Nanobody recognition of a 2Fe-2S iron-sulfur cluster-binding protein from Flavobacteriaceae

Target sequence: MKKITIGESSFEFKKGTSMSDLYDFDTVIPFQCLKGRCGRCLVKTNYGDLGEITSKEKKLLKRLGFSIEEHRLLCQCTLEENSEVLPVLI

Starting nanobody, numbered sequentially along the chain: QVKLEESGGGLVQAGGSLRLSCAASGRTDIIFFVGWFRQTPGKERELVAAIAWRRDRTHYADSVKGRFTISRDNAKSTVYLQMNSLKPEDTAVYYCAAYDDRSGDLYWGPGTQVTVSS

In silico complex, binder last:
């Protein structure tokens, strides 16, 4: 099991689980599209491994002016190691 | 459908302050966040600060943290950027933009010039 920390809340999933599964949990992340199109799941990464950034994720982050070195769209992530993120926009 | 208009730009000496305003009109119900961007000649636009339209969440570029404050007045549908401790490198055209997360569209204002002299 690996742990994802979102602000002050933590959740456990098996390695490789899609972070879109957080849609069904009570998180502060205002998921909507789950497809990397809307930007509502924008987070700043603190540590961990959230899987490879997708090309549509990279395009949206760059269009909105967010650094791809420090930001992810959580719905496009997989939980590969214990990780921590902070919500950017709610 | 969303119309944005910036105001408050101008010439100011280093160390000074300016407050930018971004008045939103039209279909403001579609706005997810409003951001302030800036652009210098020969460079791409960069995000300076953003504020969620319906929640008290903000984001700042590292280069402006502690010096700039983004805020909003819901009754006036207006977003502000308070810029303190201005440096010559803050000289740019400042644009506000509204993001509609449903369509993926950004709606841009025409921009306002900020010039910081040393």

All structures and binding outcomes described here were computed, not measured.

Design 1. Phe33Ala and Arg55Pro were made together in the starting nanobody, the first incumbent. Phe33, in CDR1, had rested against target Leu64 and Leu89, and Arg55, in CDR2, against target Ile90. The pair was predicted to hurt binding severely. No reliable bound arrangement emerged. Lost hydrophobic bulk or a loop constrained by proline could have been responsible.

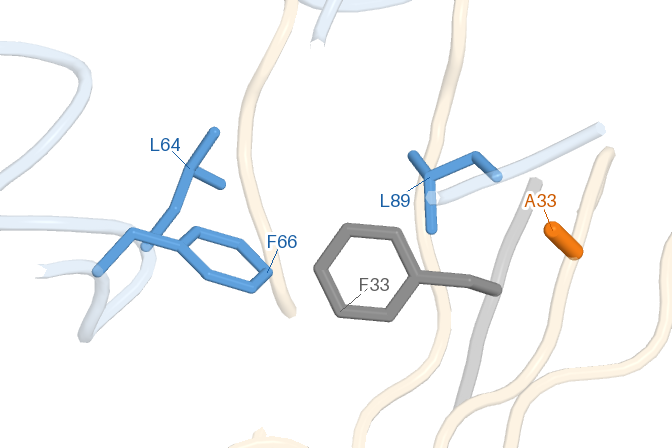
Phe33Ala near target Leu64, Phe66 and Leu89, with the old side chain gray, the new one orange and the target's residues blue. Here and below, any dashes link polar atoms that lie close in one sampled model; the text counts only contacts that most of the models share.

Design 2. Arg57Phe and His59Asp altered CDR2. Arg57 had hydrogen-bonded to the backbone of target Pro87 and touched Ile90, while His59 lay against target Phe66 and Val88. Under this variant, the modelled interaction was strongly disfavoured. The complex could not be placed with confidence. A rigid ring at 57 may have fitted poorly, or a carboxylate at 59 may have been ill suited to its nonpolar neighbours.

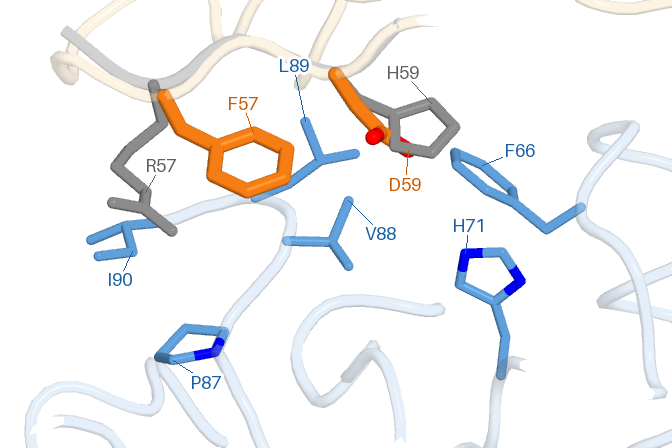
Arg57Phe and His59Asp laid onto the earlier design's pose, near target Phe66, Pro87, Val88 and Ile90.

Design 3. Asp101Asn and Gly104Pro altered CDR3. Asp101 had formed a salt bridge with target Arg40, hydrogen-bonded to Gln32 and touched Cys38, and the Gly104 backbone had hydrogen-bonded to target Arg63. Set against the incumbent, the variant was a much weaker predicted binder. Its position on the target was uncertain. Asparagine removed a charge, and proline restricted the backbone and removed its amide hydrogen, but their effects could not be separated.

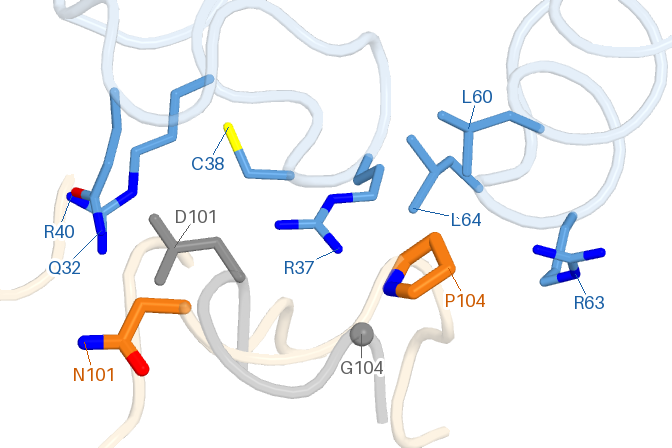
Asp101Asn and Gly104Pro near target Gln32, Cys38, Arg40 and Arg63.

Design 4. Phe33Val alone replaced the ring lying against target Leu64 and Leu89. The change was predicted to harm binding greatly. No dependable pose was found. Valine is also hydrophobic, so the site probably required the reach and broad face of phenylalanine.

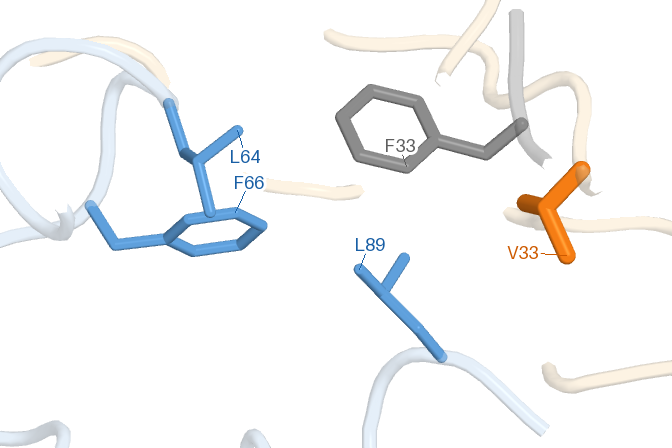
Phe33Val beside target Leu64, Phe66 and Leu89.

Design 5. Arg57Ser shortened the CDR2 side chain that had reached target Pro87 and Ile90. With this replacement, the computed interaction was favoured, and the design became the incumbent. Ser57 touched target Leu89 and hydrogen-bonded to its backbone. Binder Ala50 and Ala52 also met Leu89, although His59 left target Val88. A small polar residue apparently let CDR2 settle closer to the end of the target chain.

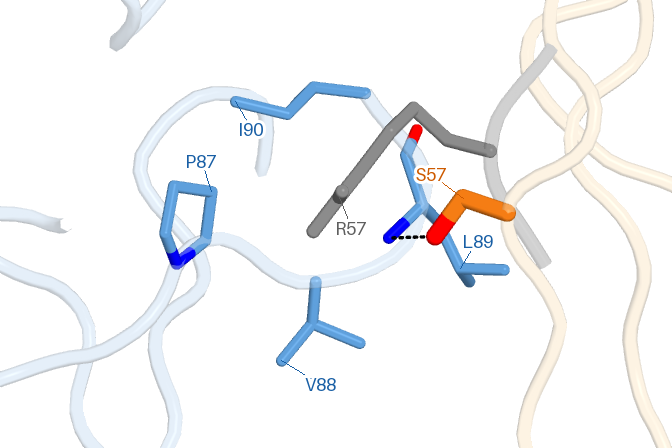
Arg57Ser beside target Pro87, Val88, Leu89 and Ile90.

Design 6. Leu106Asn changed a CDR3 residue that had leaned on target Leu64. Compared with the incumbent, this was expected to be a far weaker binder. It yielded no trustworthy complex. Asparagine is close to leucine in size, which suggested that nonpolar character mattered here.

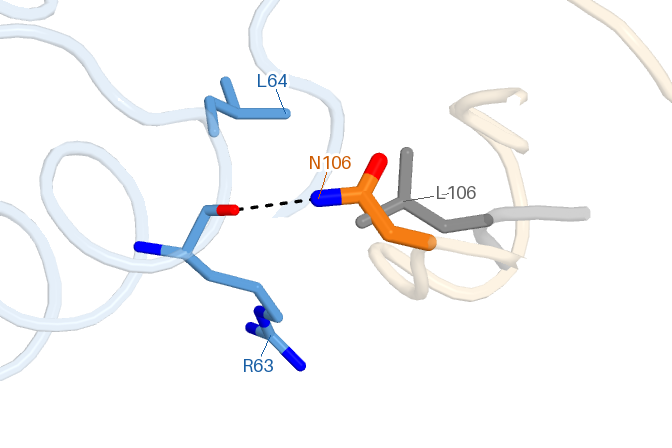
Leu106Asn near target Arg63 and Leu64.

Design 7. Asp101Tyr replaced the CDR3 carboxylate that lay against target Arg40 in a salt bridge. It was predicted to impair binding substantially. Tyr101 touched target Gln32 and Arg40, but the bridge was gone and binder Ala52 lost target Leu89. The bulky ring probably offered no adequate polar substitute for the charge pair.

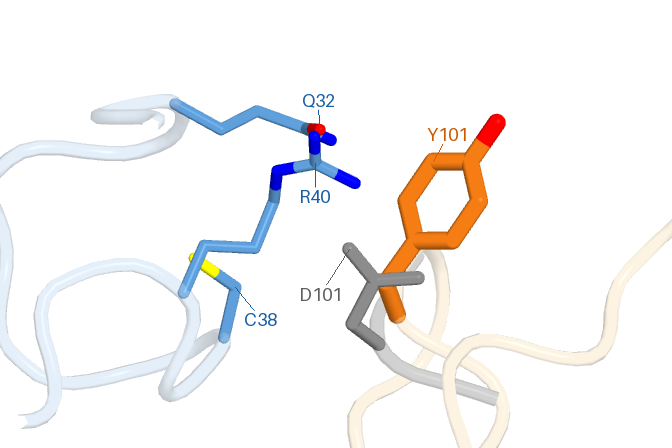
Asp101Tyr near target Gln32, Cys38 and Arg40.

Design 8. Asp101Ser and Gly104Tyr changed the salt-bridge partner of target Arg40 and the glycine whose backbone bonded to target Arg63. Under this variant, the predicted interaction was strongly favoured, and both replacements passed into the incumbent. Ser101 hydrogen-bonded to Arg40 and, through its backbone, to target Gln32. Tyr104 kept the Arg63 bond and added packing against target Arg37 and Cys38, while binder Ala50 lost target Leu89. The salt bridge was thus dispensable in this combination. Serine's hydrogen bonds and tyrosine's added surface may both have contributed, but neither replacement was tested alone.

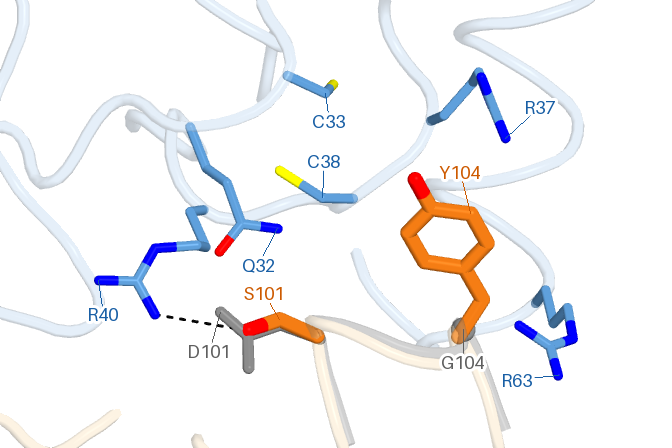
Asp101Ser and Gly104Tyr near target Gln32, Arg37, Cys38, Arg40 and Arg63.

Design 9. Arg55Ser shortened the CDR2 residue resting on target Ile90. Set against the incumbent, it was a stronger predicted binder and was carried forward. Ser55 hydrogen-bonded to the Ile90 backbone, although binder Phe33 lost a contact with target Phe66. A short hydroxyl-bearing side chain seemed to suit this exposed backbone better than a long, flexible one.

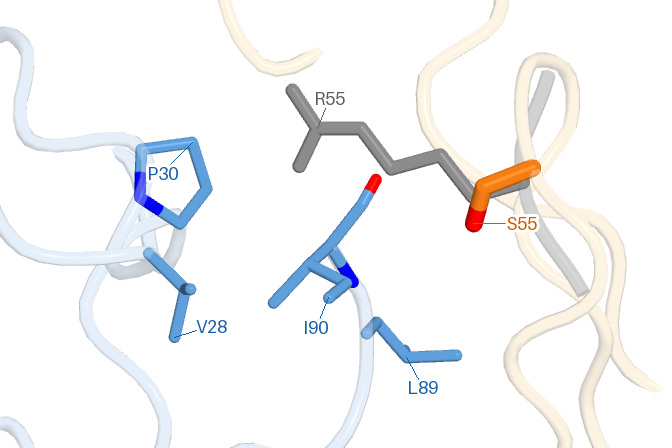
Arg55Ser near target Pro30, Leu89 and Ile90.

Design 10. Phe33Leu and Ser101Arg replaced the ring against target Leu64 and Leu89 and the serine bonded to target Gln32 and Arg40. Together they were predicted to damage binding badly. No convincing pose remained. Leucine may have underfilled the hydrophobic site, or the new arginine may have crowded and repelled Arg40.

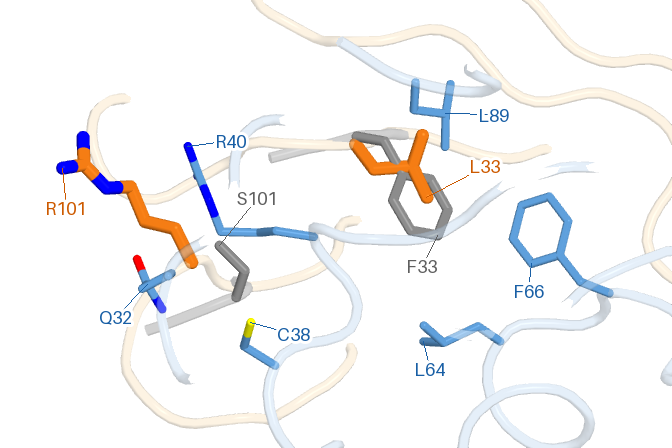
Ser101Arg and Phe33Leu laid onto the earlier design's pose, near target Gln32, Arg40, Leu64 and Leu89.

Design 11. Ser57Ile replaced a serine that, in the incumbent, touched target Leu89 and hydrogen-bonded to the Ile90 backbone. The modelled interaction was heavily disfavoured. Ile57 lay against target Val88 instead, and binder Phe32 lost target Pro30. The branched side chain could not supply the hydrogen bond and probably displaced the loop.

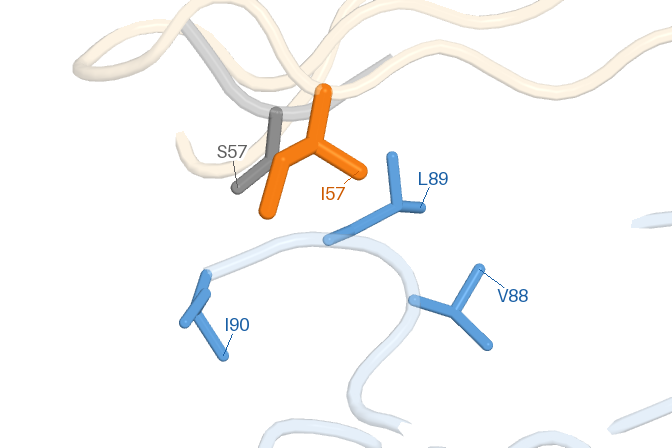
Ser57Ile beside target Val88, Leu89 and Ile90.

Design 12. Leu106His put an imidazole in place of the leucine against target Leu64. Relative to the incumbent, the variant was a weaker predicted binder. His106 still touched Leu64 and also reached target Arg63, but binder Phe32, Ser57 and His59 lost contacts with target Leu89, Ile90 and Val88, respectively. Retained packing may explain why the penalty was milder than with asparagine.

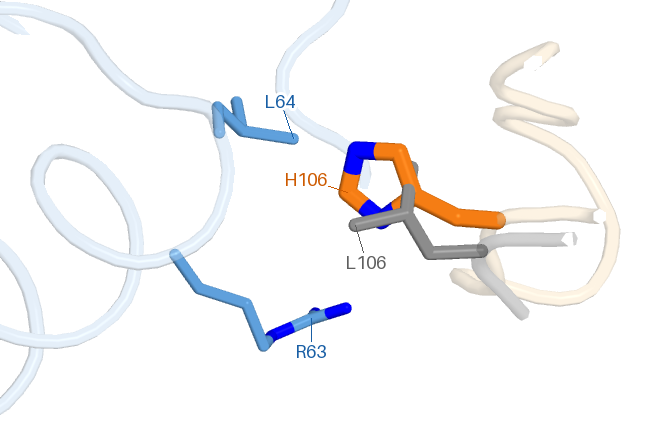
Leu106His near target Arg63 and Leu64.

Design 13. Tyr99Arg replaced a CDR3 residue that had touched target Cys38 and Leu64 and hydrogen-bonded to the Cys38 backbone. It was predicted to weaken binding sharply. The binding mode was left unresolved. Arginine probably could not reproduce the ring's fit, and it brought positive charge to a region already bearing target Arg37 and Arg63.

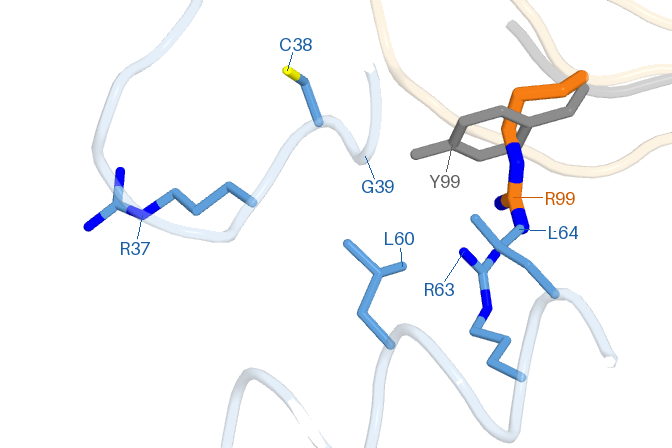
Tyr99Arg laid onto the earlier design's pose, near target Arg37, Cys38, Arg63 and Leu64.

Design 14. Ala52Ser and Tyr104Trp changed the CDR2 alanine against target Leu89 and the CDR3 tyrosine contacting target Arg37, Cys38 and Arg63. Under this variant, the computed interaction was strongly disfavoured. Both new residues kept their predecessors' contacts. Elsewhere, binder Ser57 moved its hydrogen bond from the target's Ile90 to Leu89, Phe32 lost target Leu89, and His59 lost target Val88. These shifts did not clearly explain so large a penalty or assign it to either replacement.

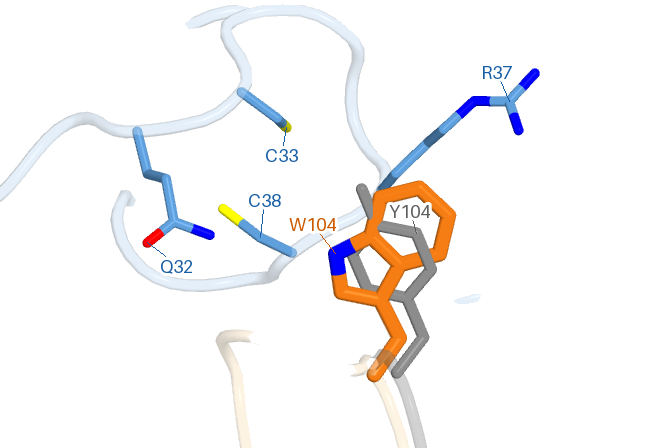
Tyr104Trp near target Gln32, Cys33, Arg37 and Cys38.

Design 15. Phe32His altered the CDR1 ring then lying against target Pro30, Arg40 and Leu89. Set against the incumbent, it was a much weaker predicted binder. His32 still touched Arg40 and hydrogen-bonded to it and to the target's Ile90 backbone, but no longer packed against Pro30 or Leu89. Binder Phe33 shifted from Leu89 to Ile90, and both CDR2 serines lost their bonds to Ile90. The new hydrogen bonds apparently did not repay the lost nonpolar fit.

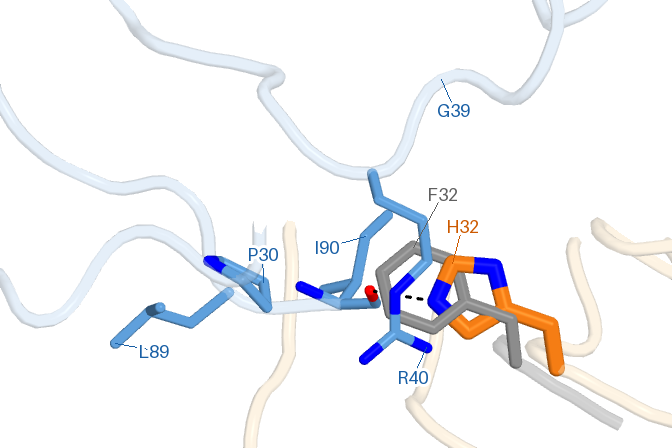
Phe32His among target Pro30, Arg40, Leu89 and Ile90.

Design 16. Ile51Leu and Leu106Val changed a CDR2 residue that only grazed target Leu89 and the CDR3 leucine against target Leu64. The pair was predicted to hurt binding considerably. Leu51 made no persistent contact, and Val106 merely brushed target Arg63. Binder Phe32 lost target Pro30 and Ser57 lost its packing on Leu89, while Phe33 gained target Phe66. Valine was plausibly too short to reach Leu64, though an effect of Leu51 could not be excluded.

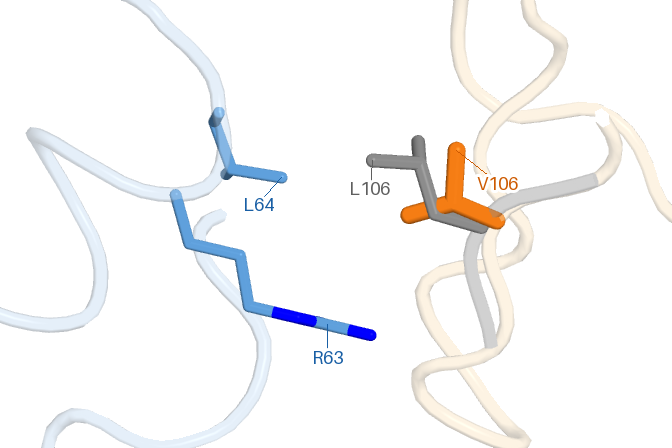
Leu106Val near target Arg63 and Leu64.

Design 17. Leu106Asp introduced a charge where leucine had met target Leu64. With it, the predicted interaction was strongly disfavoured. Asp106 formed a salt bridge with target Arg63 but left Leu64. Binder Phe32 also lost target Pro30 and Leu89, and His59 lost target Val88. An ion pair seemed a poor exchange for hydrophobic packing here.

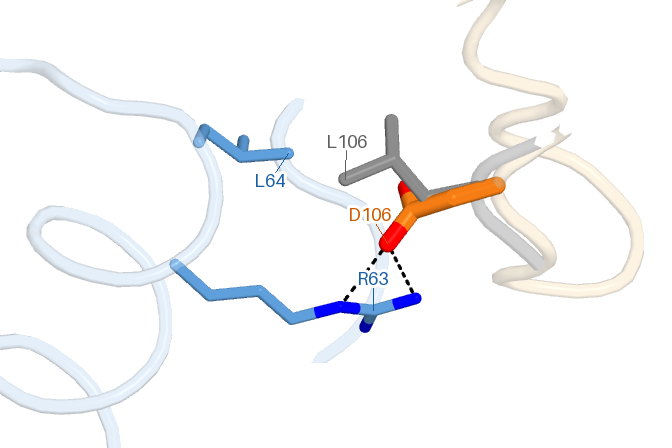
Leu106Asp near target Arg63 and Leu64.

Design 18. Phe32His and Tyr104Trp were combined, replacing the rings against target Pro30, Arg40 and Leu89 and against target Arg37 and Cys38. Beside the incumbent, the variant was a weaker predicted binder. His32 hydrogen-bonded to Arg40 and the Leu89 backbone, and Trp104 kept tyrosine's contacts. Binder Ser55 and Ser101 lost their bonds to target Ile90 and Arg40, respectively. Reduced nonpolar packing at 32 was again a likely cost, but the contacts did not explain why the penalty was smaller than for Phe32His alone.

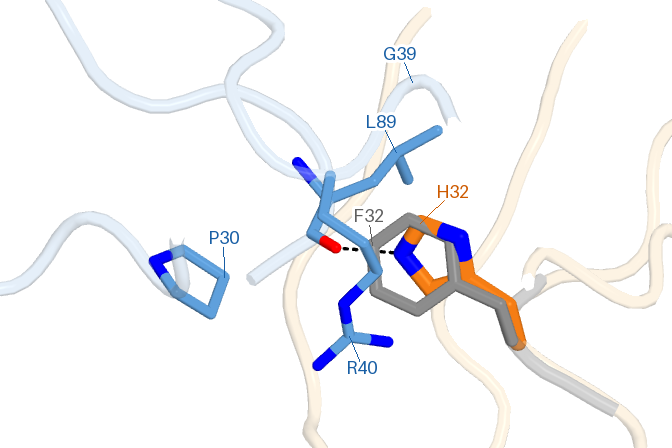
Phe32His among target Pro30, Gly39, Arg40 and Leu89.

Design 19. Ser57Tyr enlarged the CDR2 residue that touched target Leu89 and bonded to the Ile90 backbone. It was predicted to harm binding greatly. Tyr57 instead lay against target Lys44 and Val88 and hydrogen-bonded to His71, and binder Lys65 gained a salt bridge with target Glu70. However, binder Phe32, Phe33 and His59 lost target Pro30, Leu89 and Val88, respectively. The large ring probably shifted the nanobody out of its close fit.

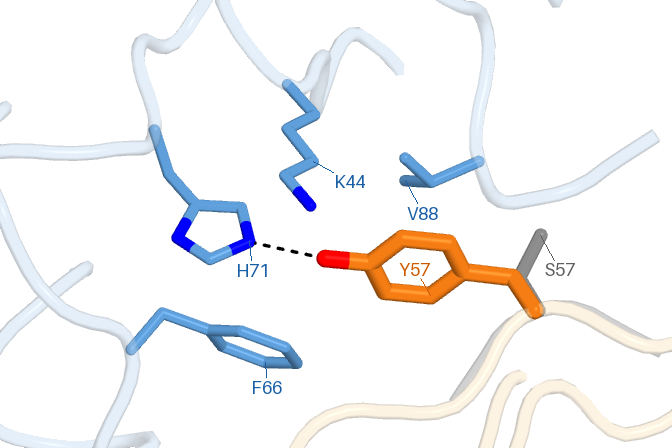
Ser57Tyr with the old binder laid onto the new pose, near target Lys44, Phe66, His71 and Val88.

The best design overall was design 9, carrying Arg55Ser, Arg57Ser, Asp101Ser and Gly104Tyr. Its interface was modelled with confidence, and it was predicted to bind far better than the starting nanobody.

Final sequence: QVKLEESGGGLVQAGGSLRLSCAASGRTDIIFFVGWFRQTPGKERELVAAIAWRSDSTHYADSVKGRFTISRDNAKSTVYLQMNSLKPEDTAVYYCAAYDSRSYDLYWGPGTQVTVSS

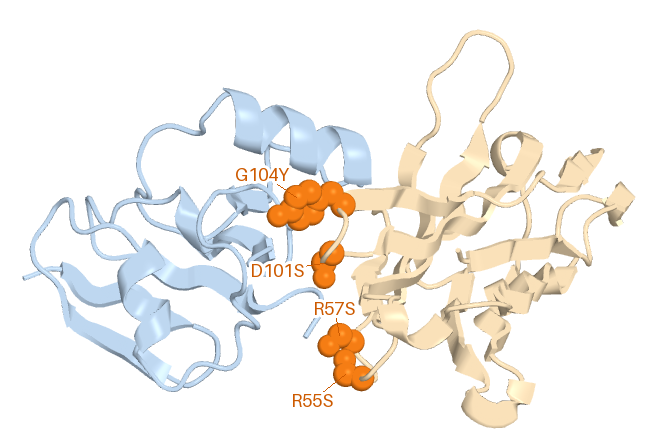
The whole final complex, with the target pale blue, the binder pale orange and the side chains that differ from the start as orange spheres.

The predictions favoured hydrophobic cover for target Leu64 and Leu89. Binder Phe33 spanned both, Leu106, Tyr99 and framework Phe37 surrounded Leu64, and Phe32 and Ala52 adjoined Leu89. Binder His59 and Leu47 covered neighbouring target Phe66. At the target's Leu89 and Ile90, the preference was for small hydrogen-bonding side chains, supplied by Ser55 and Ser57. Along the target loop bearing Gln32, Arg37, Cys38 and Arg40, the favoured arrangement was Tyr99 with the pair Ser101 and Tyr104.

The predictions argued against smaller residues at binder position 33, polar or shorter ones at 106, histidine at 32, arginine at 99, and bulky ones at 57 or 101. New hydrogen bonds and salt bridges were not favoured when they came at the expense of the nonpolar fit around target Leu64 and Leu89.